Interviewer: The target is HigA, an HTH-type transcriptional regulator and antitoxin from Algoriphagus, possibly just one domain of it: MDRDLPEVDPVEMIKIRMEDFGFNTTTLAKENGDKGTVSKVLNYKQSLSLAMIRKFSHLLKIPAERLIKEYPLKKAI

The starting antibody Fv, with heavy chain (HC) and light chain (LC) each numbered sequentially, is: VH: QVQLQQPGAELVRPGASVKLSCKASGYSFSIQYINWFKQRPDQGLEWIGRINTNFGDIHYNQKFKDKAILTVDRSSSTAYMQLSSLTSEDSAVYYCTRPDRKAGGGPDKYYWGQGTSVTVSS VL: DVVMTQTPLSLPVSLGDQASISCRSSQTLLNVRGDTLLHWYLQKPGQSPKLLIYKVSNRASGVPDRFSGSGSGTDFTLKISRVEAEDLGVYFCSQTLGPQVTFGGGTKLEIK

In silico complex, binder last:
């Protein structure tokens, strides 16, 4: 099912699927329990934890192997 | 360039079913929904539903939940909408659309099929 | 459900006039990326809708600069600075915040 997926990083995949299901940061954070952490992850300021990968894979119907891929974070300035 | 090909017309009898096709051509890297719309003369566009061609999830307008069935054949790049138990209220032009979603980003614009005119008559 | 209310329903004009069409949504249309997902289409008789403006104010490829879109929050406007004969038809605003896609009821731009 997922062999035709675009080659985007895990955060971009999460954003695509948030758009598909009509989530915003607040509504996604209700499932994760921490809006601040979700916001940092979506802005590349913090990496996905294993717990977040499991929750977002289930909630957003993303194959988990797409969320474990390595990706760069933004530099702290 | 993505194009969506729909047959121009379907003439069907009341109580029958019809399966409308929407064939995508052109190369695409993006995750896509194929949306379906109904437009009767002198009326606006009603959203019927959408199907994700990558993940297979389907969303229906509740009004059409018992009328329309959305499917996709990924090998032929064709989306289908089956309309059942046809009545004169189902006579309309039916459009399929899909977003032009670039790799690594959200959708910028939508492509439209030419529409299929369905006429339900005895 | 997001309701899109469009005014006027009919807009008679003379060629060369300015036209202004209003669209109001029942909620904000802001997505996770910070884009406002409000779009404008023109449908000419016998044709499918054609995209004019996407994300409030961005003209689609090939759309003349006499078309402009503006707005924020829940209130949006399409303006045509100098109406030409090819601009006649029915204009729709549309929202794609999702999962549902909805359209305004349409505005028929027609000659007086």
């Amino acid at each position: 099912m997922d062999r035709d997926l675009p080659e985007v990083d895990p955060v971009e995949m999460i954003k695509i699927r948030m758009e598909d299901f009509g989530f915003n940061t607040t509504t996604l954070a209700k499932e994760n329990g921490d809006k601040g952490t979700v916001s940092k992850v979506l802005n590349y300021k913090q990496s996905l934890s294993l717990a977040m990968i499991r929750k977002f894979s289930h909630l957003l119907k993303i194959p988990a192997e797409r969320l474990i891929k390595e990706y760069p974070l933004k530099k702290a300035i | 360039q993505v194009q969506l090909q729909q047959p121009g017309a379907e003439l069907v009898r009341p109580g029958a079913s019809v399966k409308l096709s929407c064939k995508a051509s052109g190369y695409s890297f993006s995750i896509q929904y194929i949306n379906w719309f109904k437009q009767r003369p002198d009326q606006g566009l009603e959203w019927i539903g959408r199907i994700n061609t990558n993940f297979g999830d389907i969303h229906y307008n509740q009004k059409f939940k018992d009328k329309a069935i959305l499917t996709v054949d990924r090998s032929s790049s064709t989306a289908y909408m089956q309309l059942s138990s046809l009545t004169s209220e189902d006579s309309a032009v039916y459009y399929c659309t899909r977003p032009d979603r670039k790799a690594g980003g959200g959708p910028d614009k939508y492509y439209w099929g030419q529409g299929t005119s369905v006429t339900v008559s005895s | 459900d997001v309701v899109m209310t469009q005014t006027p329903l009919s807009l008679p004009v003379s060629l060369g006039d300015q036209a202004s069409i209003s669209c109001r949504s029942s909620q904000t249309l802001l997505n996770v990326r910070g884009d406002t997902l409000l779009h404008w289409y023109l449908q000419k008789p016998g044709q499918s809708p054609k995209l004019l403006i996407y994300k409030v104010s961005n003209r689609a490829s090939g759309v003349p600069d006499r078309f402009s879109g503006s707005g924020s929050g829940t209130d949006f406007t399409l303006k045509i600075s100098r109406v030409e004969a090819e601009d006649l038809g029915v204009y729709f605003c549309s929202q794609t915040l999702g999962p549902q896609v909805t359209f305004g009821g349409g505005t028929k731009l027609e000659i007086k």

Designer: All structures and effects on binding here come from computation, not from experiment.

Interviewer: The first variant combines HC Asp57Glu, Arg101Asn and Ala103Trp. What do the original residues touch?

Designer: Asp57 in CDR-H2 forms a salt bridge with target Arg17. In CDR-H3, Arg101 lies against target Ile16 and pairs with Asp20, while Ala103 grazes target Val8. The predicted effect is negative, and the variant has no reliable pose. Losing the arginine's charge may contribute, though the substitutions cannot be judged separately.

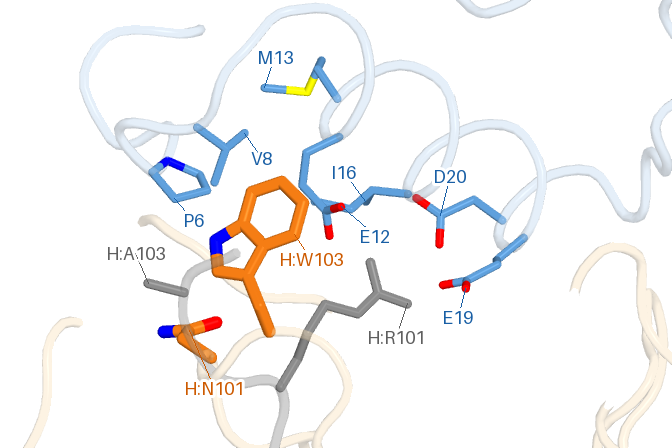
HC Ala103Trp and Arg101Asn are overlaid on the earlier pose near target Val8, Ile16 and Asp20, with old side chains gray, new ones orange and target residues blue. Only one of the repeated predictions is pictured each time, with dashes for its possible hydrogen bonds; the text counts only contacts that most of the models share.

Interviewer: What about HC Asn52Met with Gly104Tyr?

Designer: Asn52 brushes target Arg17 and Asp20, and Gly104 brushes target Val8 and Glu12. The modelled interaction gets much weaker. With no trustworthy placement to inspect, I can only suggest that one of the larger side chains fits poorly.

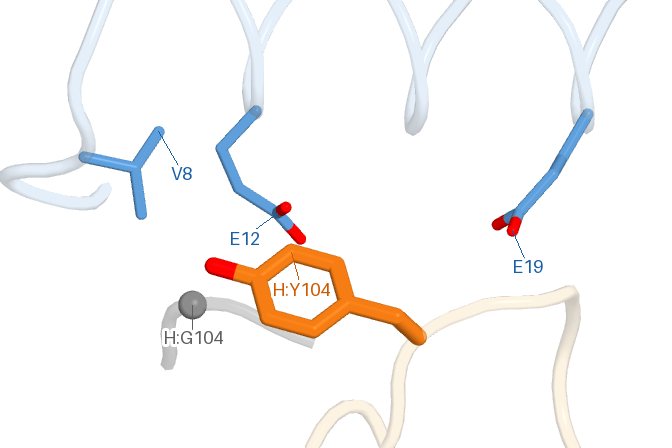
HC Gly104Tyr is overlaid on the earlier pose beside target Val8, Glu12 and Glu19.

Interviewer: And HC Ile31Phe, Tyr33Trp and Gly104Glu?

Designer: In CDR-H1, Ile31 sits against a hydrophobic patch of target Leu5, Pro6, Met13 and Ile16, and Tyr33 rests on target Asp20. Gly104 is at the edge. This variant is predicted to bind more weakly, and its placement is uncertain. The bigger rings could crowd the interface, or the glutamate could repel target Glu12.

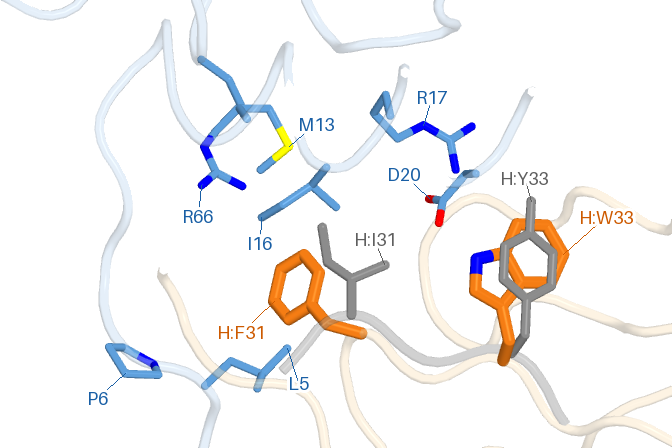
HC Ile31Phe and Tyr33Trp appear with target Leu5, Pro6, Met13, Ile16 and Asp20.

Interviewer: How does HC Arg101Phe fare with LC Arg33Asp and Leu97Lys?

Designer: HC Arg101 pairs with target Asp20. LC Arg33, in CDR-L1, bridges target Glu12 and Glu19 and lies along Lys15, while LC Leu97 just reaches Glu19. The predicted effect is strongly negative, with no dependable pose. Removing both arginines and facing the glutamates with an aspartate probably spoils the charge match.

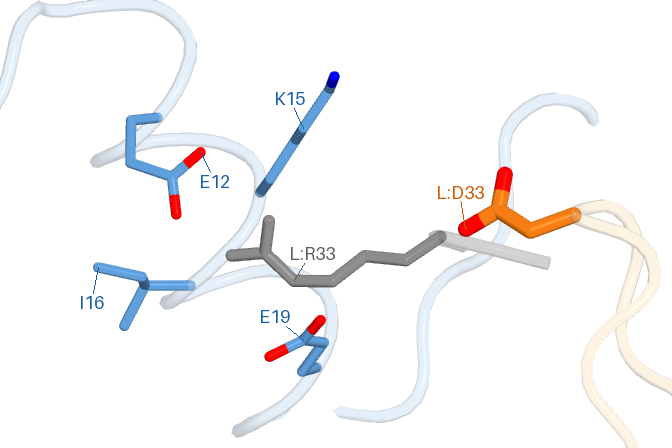
LC Arg33Asp is overlaid on the earlier pose near target Glu12, Lys15 and Glu19.

Interviewer: Suppose the substitutions are HC Tyr33Phe and Asp57Asn.

Designer: Those positions meet target Asp20 and Arg17, respectively. Predicted binding is far weaker, and no convincing complex emerges. Both substitutions preserve shape but remove a hydroxyl or a charge, so polar chemistry probably matters at one or both.

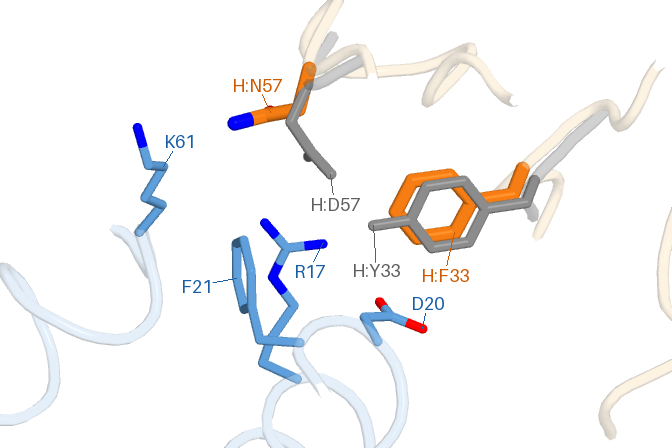
HC Tyr33Phe and Asp57Asn are overlaid on the earlier pose near target Arg17, Asp20 and Phe21.

Interviewer: What happens with HC Asn52Leu and LC Gln100Arg?

Designer: Asn52 lightly touches target Arg17 and Asp20, and Gln100 in CDR-L3 has no consistent partner. The modelled interaction weakens, leaving the pose unresolved. Like methionine earlier, leucine may be a poor neighbor for those charged residues, but neither is tried alone.

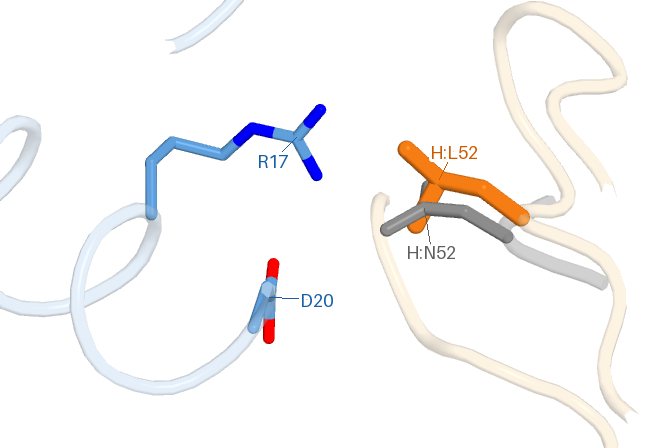
HC Asn52Leu is overlaid on the earlier pose beside target Arg17 and Asp20.

Interviewer: Take HC Tyr33Leu and Phe55Leu with LC Arg33Lys.

Designer: HC Tyr33 rests on target Asp20, HC Phe55 nestles against target Leu5, Arg17 and Pro63, and LC Arg33 spans the target glutamates. The variant is predicted to bind much more weakly and has no reliable pose. Leucine offers less surface than either ring, and lysine keeps the charge without arginine's broad hydrogen-bonding group. Any of these could matter.

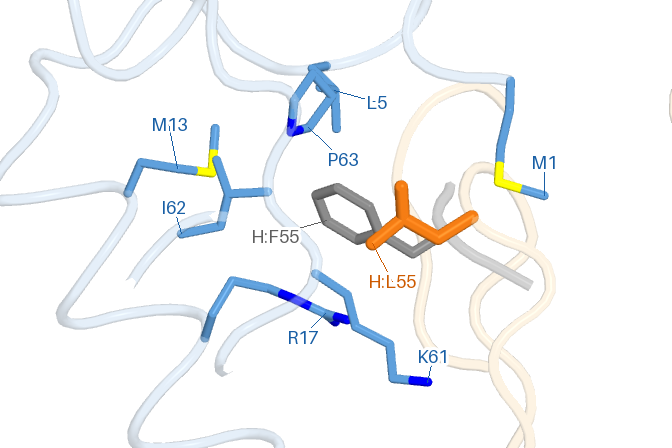
HC Phe55Leu is overlaid on the earlier pose among target Leu5, Met13, Arg17 and Pro63.

Interviewer: What about HC Ala103Pro with LC Val32Phe?

Designer: Ala103 grazes target Val8, and Val32 lies against target Lys15 and Met18. The modelled interaction gets stronger, so this becomes the working design. Phe32 keeps those partners and extends to target Glu19 and Asn24, and HC Tyr33 gains a hydrogen bond to target Arg17. The ring plausibly covers more surface. Pro103 has no stable contact here, though it might help by stiffening its loop.

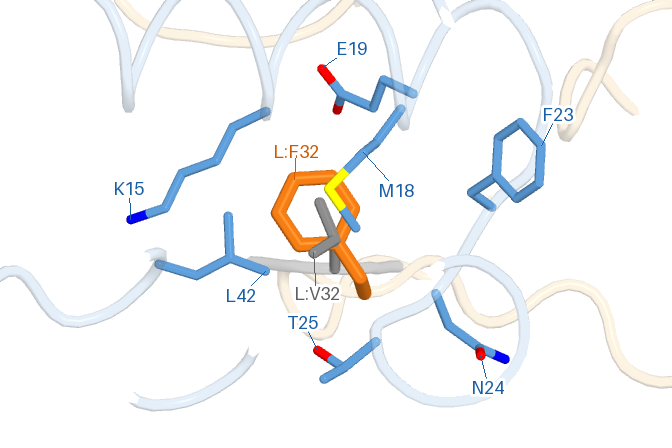
LC Val32Phe appears with target Lys15, Met18, Glu19 and Asn24.

Interviewer: On that working design, what do HC Asp57Leu and Gly104Asp do?

Designer: Asp57 still pairs with target Arg17, and Gly104 skims target Glu12. The predicted effect is strongly negative, and the placement is unreliable. Leucine cannot form the salt bridge, and aspartate may repel Glu12. The earlier variant with Glu57 also falls short, so charge alone may not be enough at that position.

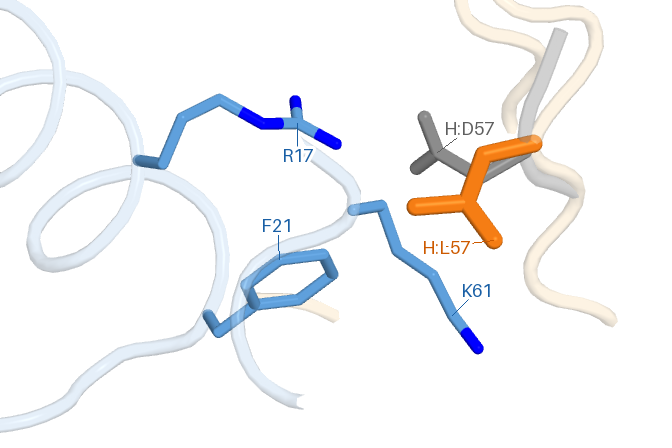
HC Asp57Leu is overlaid on the earlier pose near target Arg17, Phe21 and Lys61.

Interviewer: And HC Phe29Tyr with LC Arg33Ser?

Designer: Phe29 brushes target Asp4 and Pro6, while Arg33 bridges target Glu12 and Glu19. This one is predicted to bind more weakly. The pose shifts, putting Tyr29 against target Pro6 and Val8 and HC Ser30 against target Leu5. HC Ile31 loses Pro6, HC Asn54 loses Leu5, and LC Ser33 holds nothing consistently. The new packing probably cannot make up for the lost salt bridges.

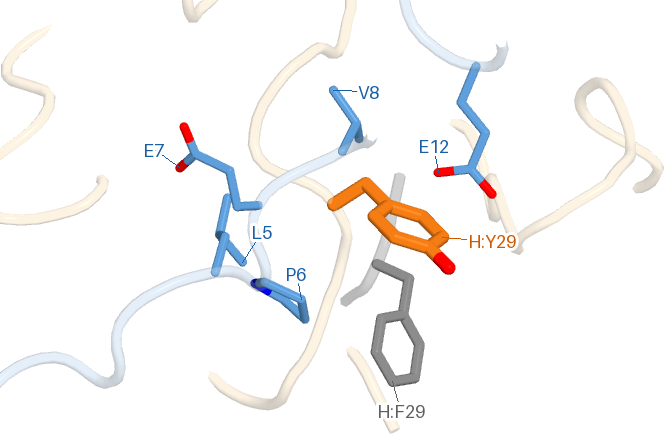
HC Phe29Tyr appears near target Pro6 and Val8, with the old binder overlaid on the new pose.

Interviewer: How about LC Asn31Lys and Arg33His?

Designer: Both original residues hold target Glu19, Asn31 by a hydrogen bond and Arg33 by a salt bridge, and Arg33 also pairs with Glu12. The modelled interaction gets far weaker, without a credible pose. Histidine is shorter and mostly neutral, and a lysine nearby apparently does not compensate.

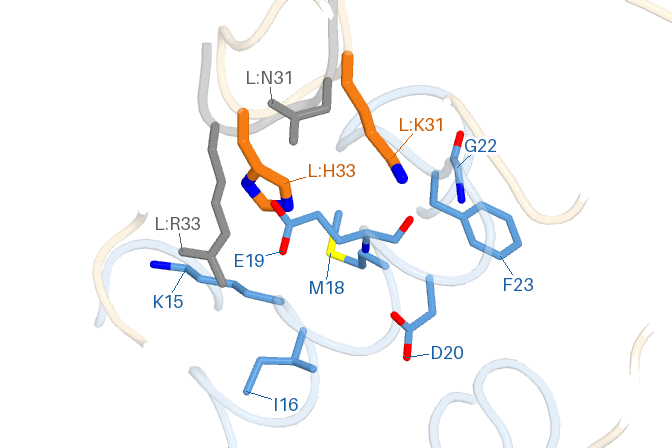
LC Asn31Lys and Arg33His are overlaid on the earlier pose near target Lys15, Met18 and Glu19.

Interviewer: Consider HC Tyr27Phe and Phe55Leu with LC Gly98Lys.

Designer: Tyr27 has no regular partner, Phe55 now lies against target Met13, Arg17 and Pro63, and Gly98 skirts target Asp20, Phe21 and Gly22. Predicted binding falls sharply, and the pose is uncertain. Leu55 again appears in a much weaker variant, hinting that the ring matters, though Lys98 might also lack room.

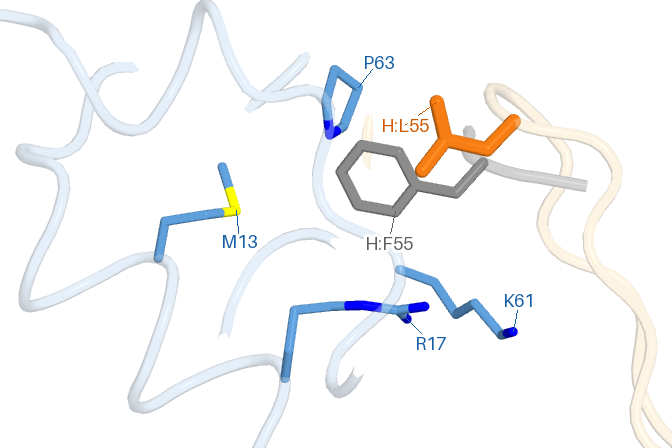
HC Phe55Leu is overlaid on the earlier pose beside target Met13, Arg17, Lys61 and Pro63.

Interviewer: What comes of HC Pro99Arg with LC Leu37Gln?

Designer: Neither original residue touches the target consistently. The predicted effect is positive, and both substitutions join the working design. Arg99, in CDR-H3, forms a salt bridge with target Asp20, and Gln37 just reaches target Glu19. Elsewhere, HC Phe29 settles against target Arg3 and Asp4, and HC Ser30 makes a backbone-to-backbone hydrogen bond with Asp4. The added positive charge plausibly suits this acidic stretch of helix, although the gain belongs to the pair.

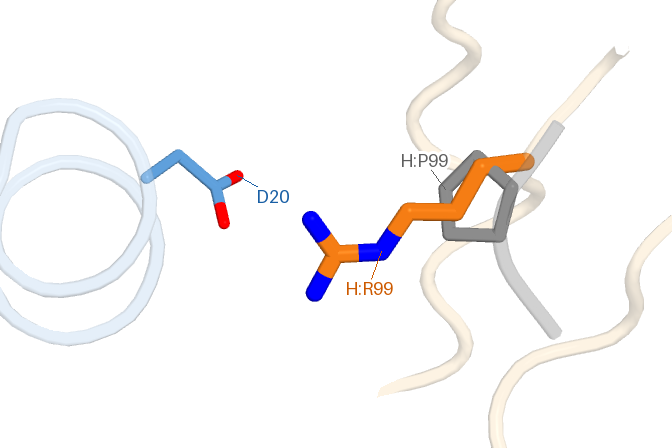
HC Pro99Arg appears with target Asp20.

Interviewer: From there, what about HC Phe29His, Thr53Val and Gly104Leu?

Designer: Phe29 lies against target Arg3 and Asp4, while the other two have no persistent contact. The variant is predicted to bind more tightly and becomes the working design. His29 hydrogen-bonds to the backbone of target Arg3 and Asp4 and rests on Asp4 and Pro6. HC Asn54 gains a hydrogen bond to target Asp2, framework HC Arg74 pairs with Asp4, and HC Arg101 settles on Ile16.

Some contacts disappear: HC Ile31 with target Met13, HC Tyr33's hydrogen bond to Arg17, and HC Arg101's salt bridge with Asp20. A better hold on the target's N-terminal loop probably outweighs these losses, with histidine supplying polar ring atoms that phenylalanine lacks. Val53 and Leu104 make no steady contacts, so their share is unexplained.

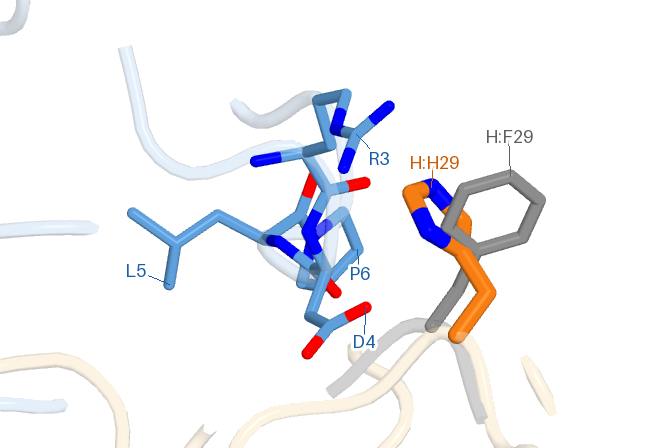
HC Phe29His appears with target Arg3, Asp4, Leu5 and Pro6.

Interviewer: And HC Arg101Lys with LC Arg33His?

Designer: HC Arg101 now lies on target Ile16 and pairs with Glu19, and LC Arg33 still bridges target Glu12 and Glu19. The modelled interaction gets weaker. Lys101 forms salt bridges with target Glu19 and Asp20, but His33 only grazes Lys15 and Glu19, and HC His29 loses its hold on Arg3 and Asp4. Losing LC Arg33 is a likely cause, since every variant replacing it fares worse, though always alongside other substitutions.

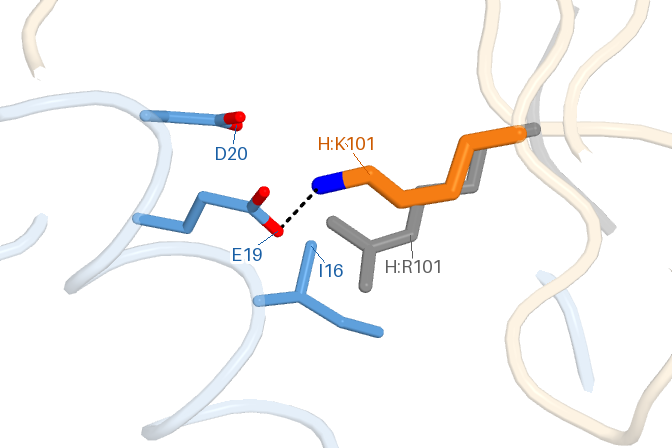
HC Arg101Lys appears with target Ile16, Glu19 and Asp20.

Interviewer: Which design comes out best overall?

Designer: The one carrying HC Phe29His, Thr53Val, Pro99Arg, Ala103Pro and Gly104Leu with LC Val32Phe and Leu37Gln. It is predicted to bind much more tightly than the start, with a confidently modelled interface. Its sequence is: VH: QVQLQQPGAELVRPGASVKLSCKASGYSHSIQYINWFKQRPDQGLEWIGRINVNFGDIHYNQKFKDKAILTVDRSSSTAYMQLSSLTSEDSAVYYCTRRDRKPLGGPDKYYWGQGTSVTVSS VL: DVVMTQTPLSLPVSLGDQASISCRSSQTLLNFRGDTQLHWYLQKPGQSPKLLIYKVSNRASGVPDRFSGSGSGTDFTLKISRVEAEDLGVYFCSQTLGPQVTFGGGTKLEIK

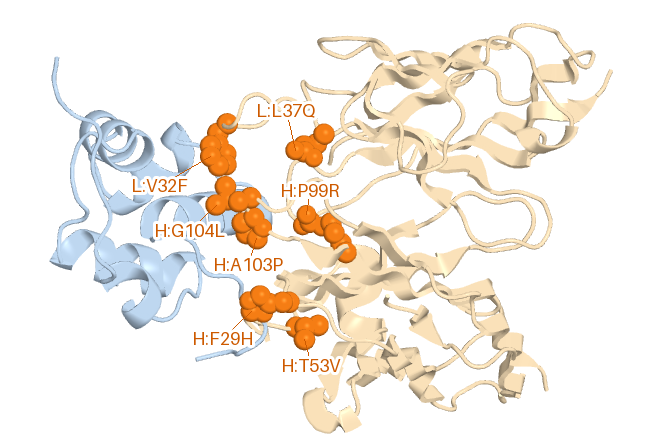
The whole final complex shows the target in pale blue, the binder in pale orange and the side chains that differ from the start as orange spheres.

Interviewer: So what does this target want from a binder?

Designer: The predictions favor arginines facing its acidic helix, with LC Arg33 at target Glu12 and Glu19 and HC Arg101 at Glu19. Target Asp20 takes hydrogen bonds from HC Tyr33 and Arg50, and target Arg17 pairs with HC Asp57. HC Arg99 arrives with a predicted gain, but its salt bridge is not among the final contacts.

Hydrophobic side chains cover the neighboring surface: HC Ile31 and Pro103 around target Pro6 and Ile16, HC Phe55 on Leu5, Met13 and Pro63, and LC Phe32 on Lys15 and Met18. HC His59 and LC Pro99 meet target Phe21. The target's N-terminal loop, from Asp2 to Asp4, favors polar partners, namely HC Tyr27, His29, Asn54 and Arg74 and the backbone of HC Ser30.

The predictions argue against replacing LC Arg33, HC Arg101, Asp57 or Tyr33, even conservatively, and against shrinking HC Phe55, making HC Asn52 hydrophobic or putting an acid at HC position 104. Every variant changes several residues, so these preferences are inferences from combinations.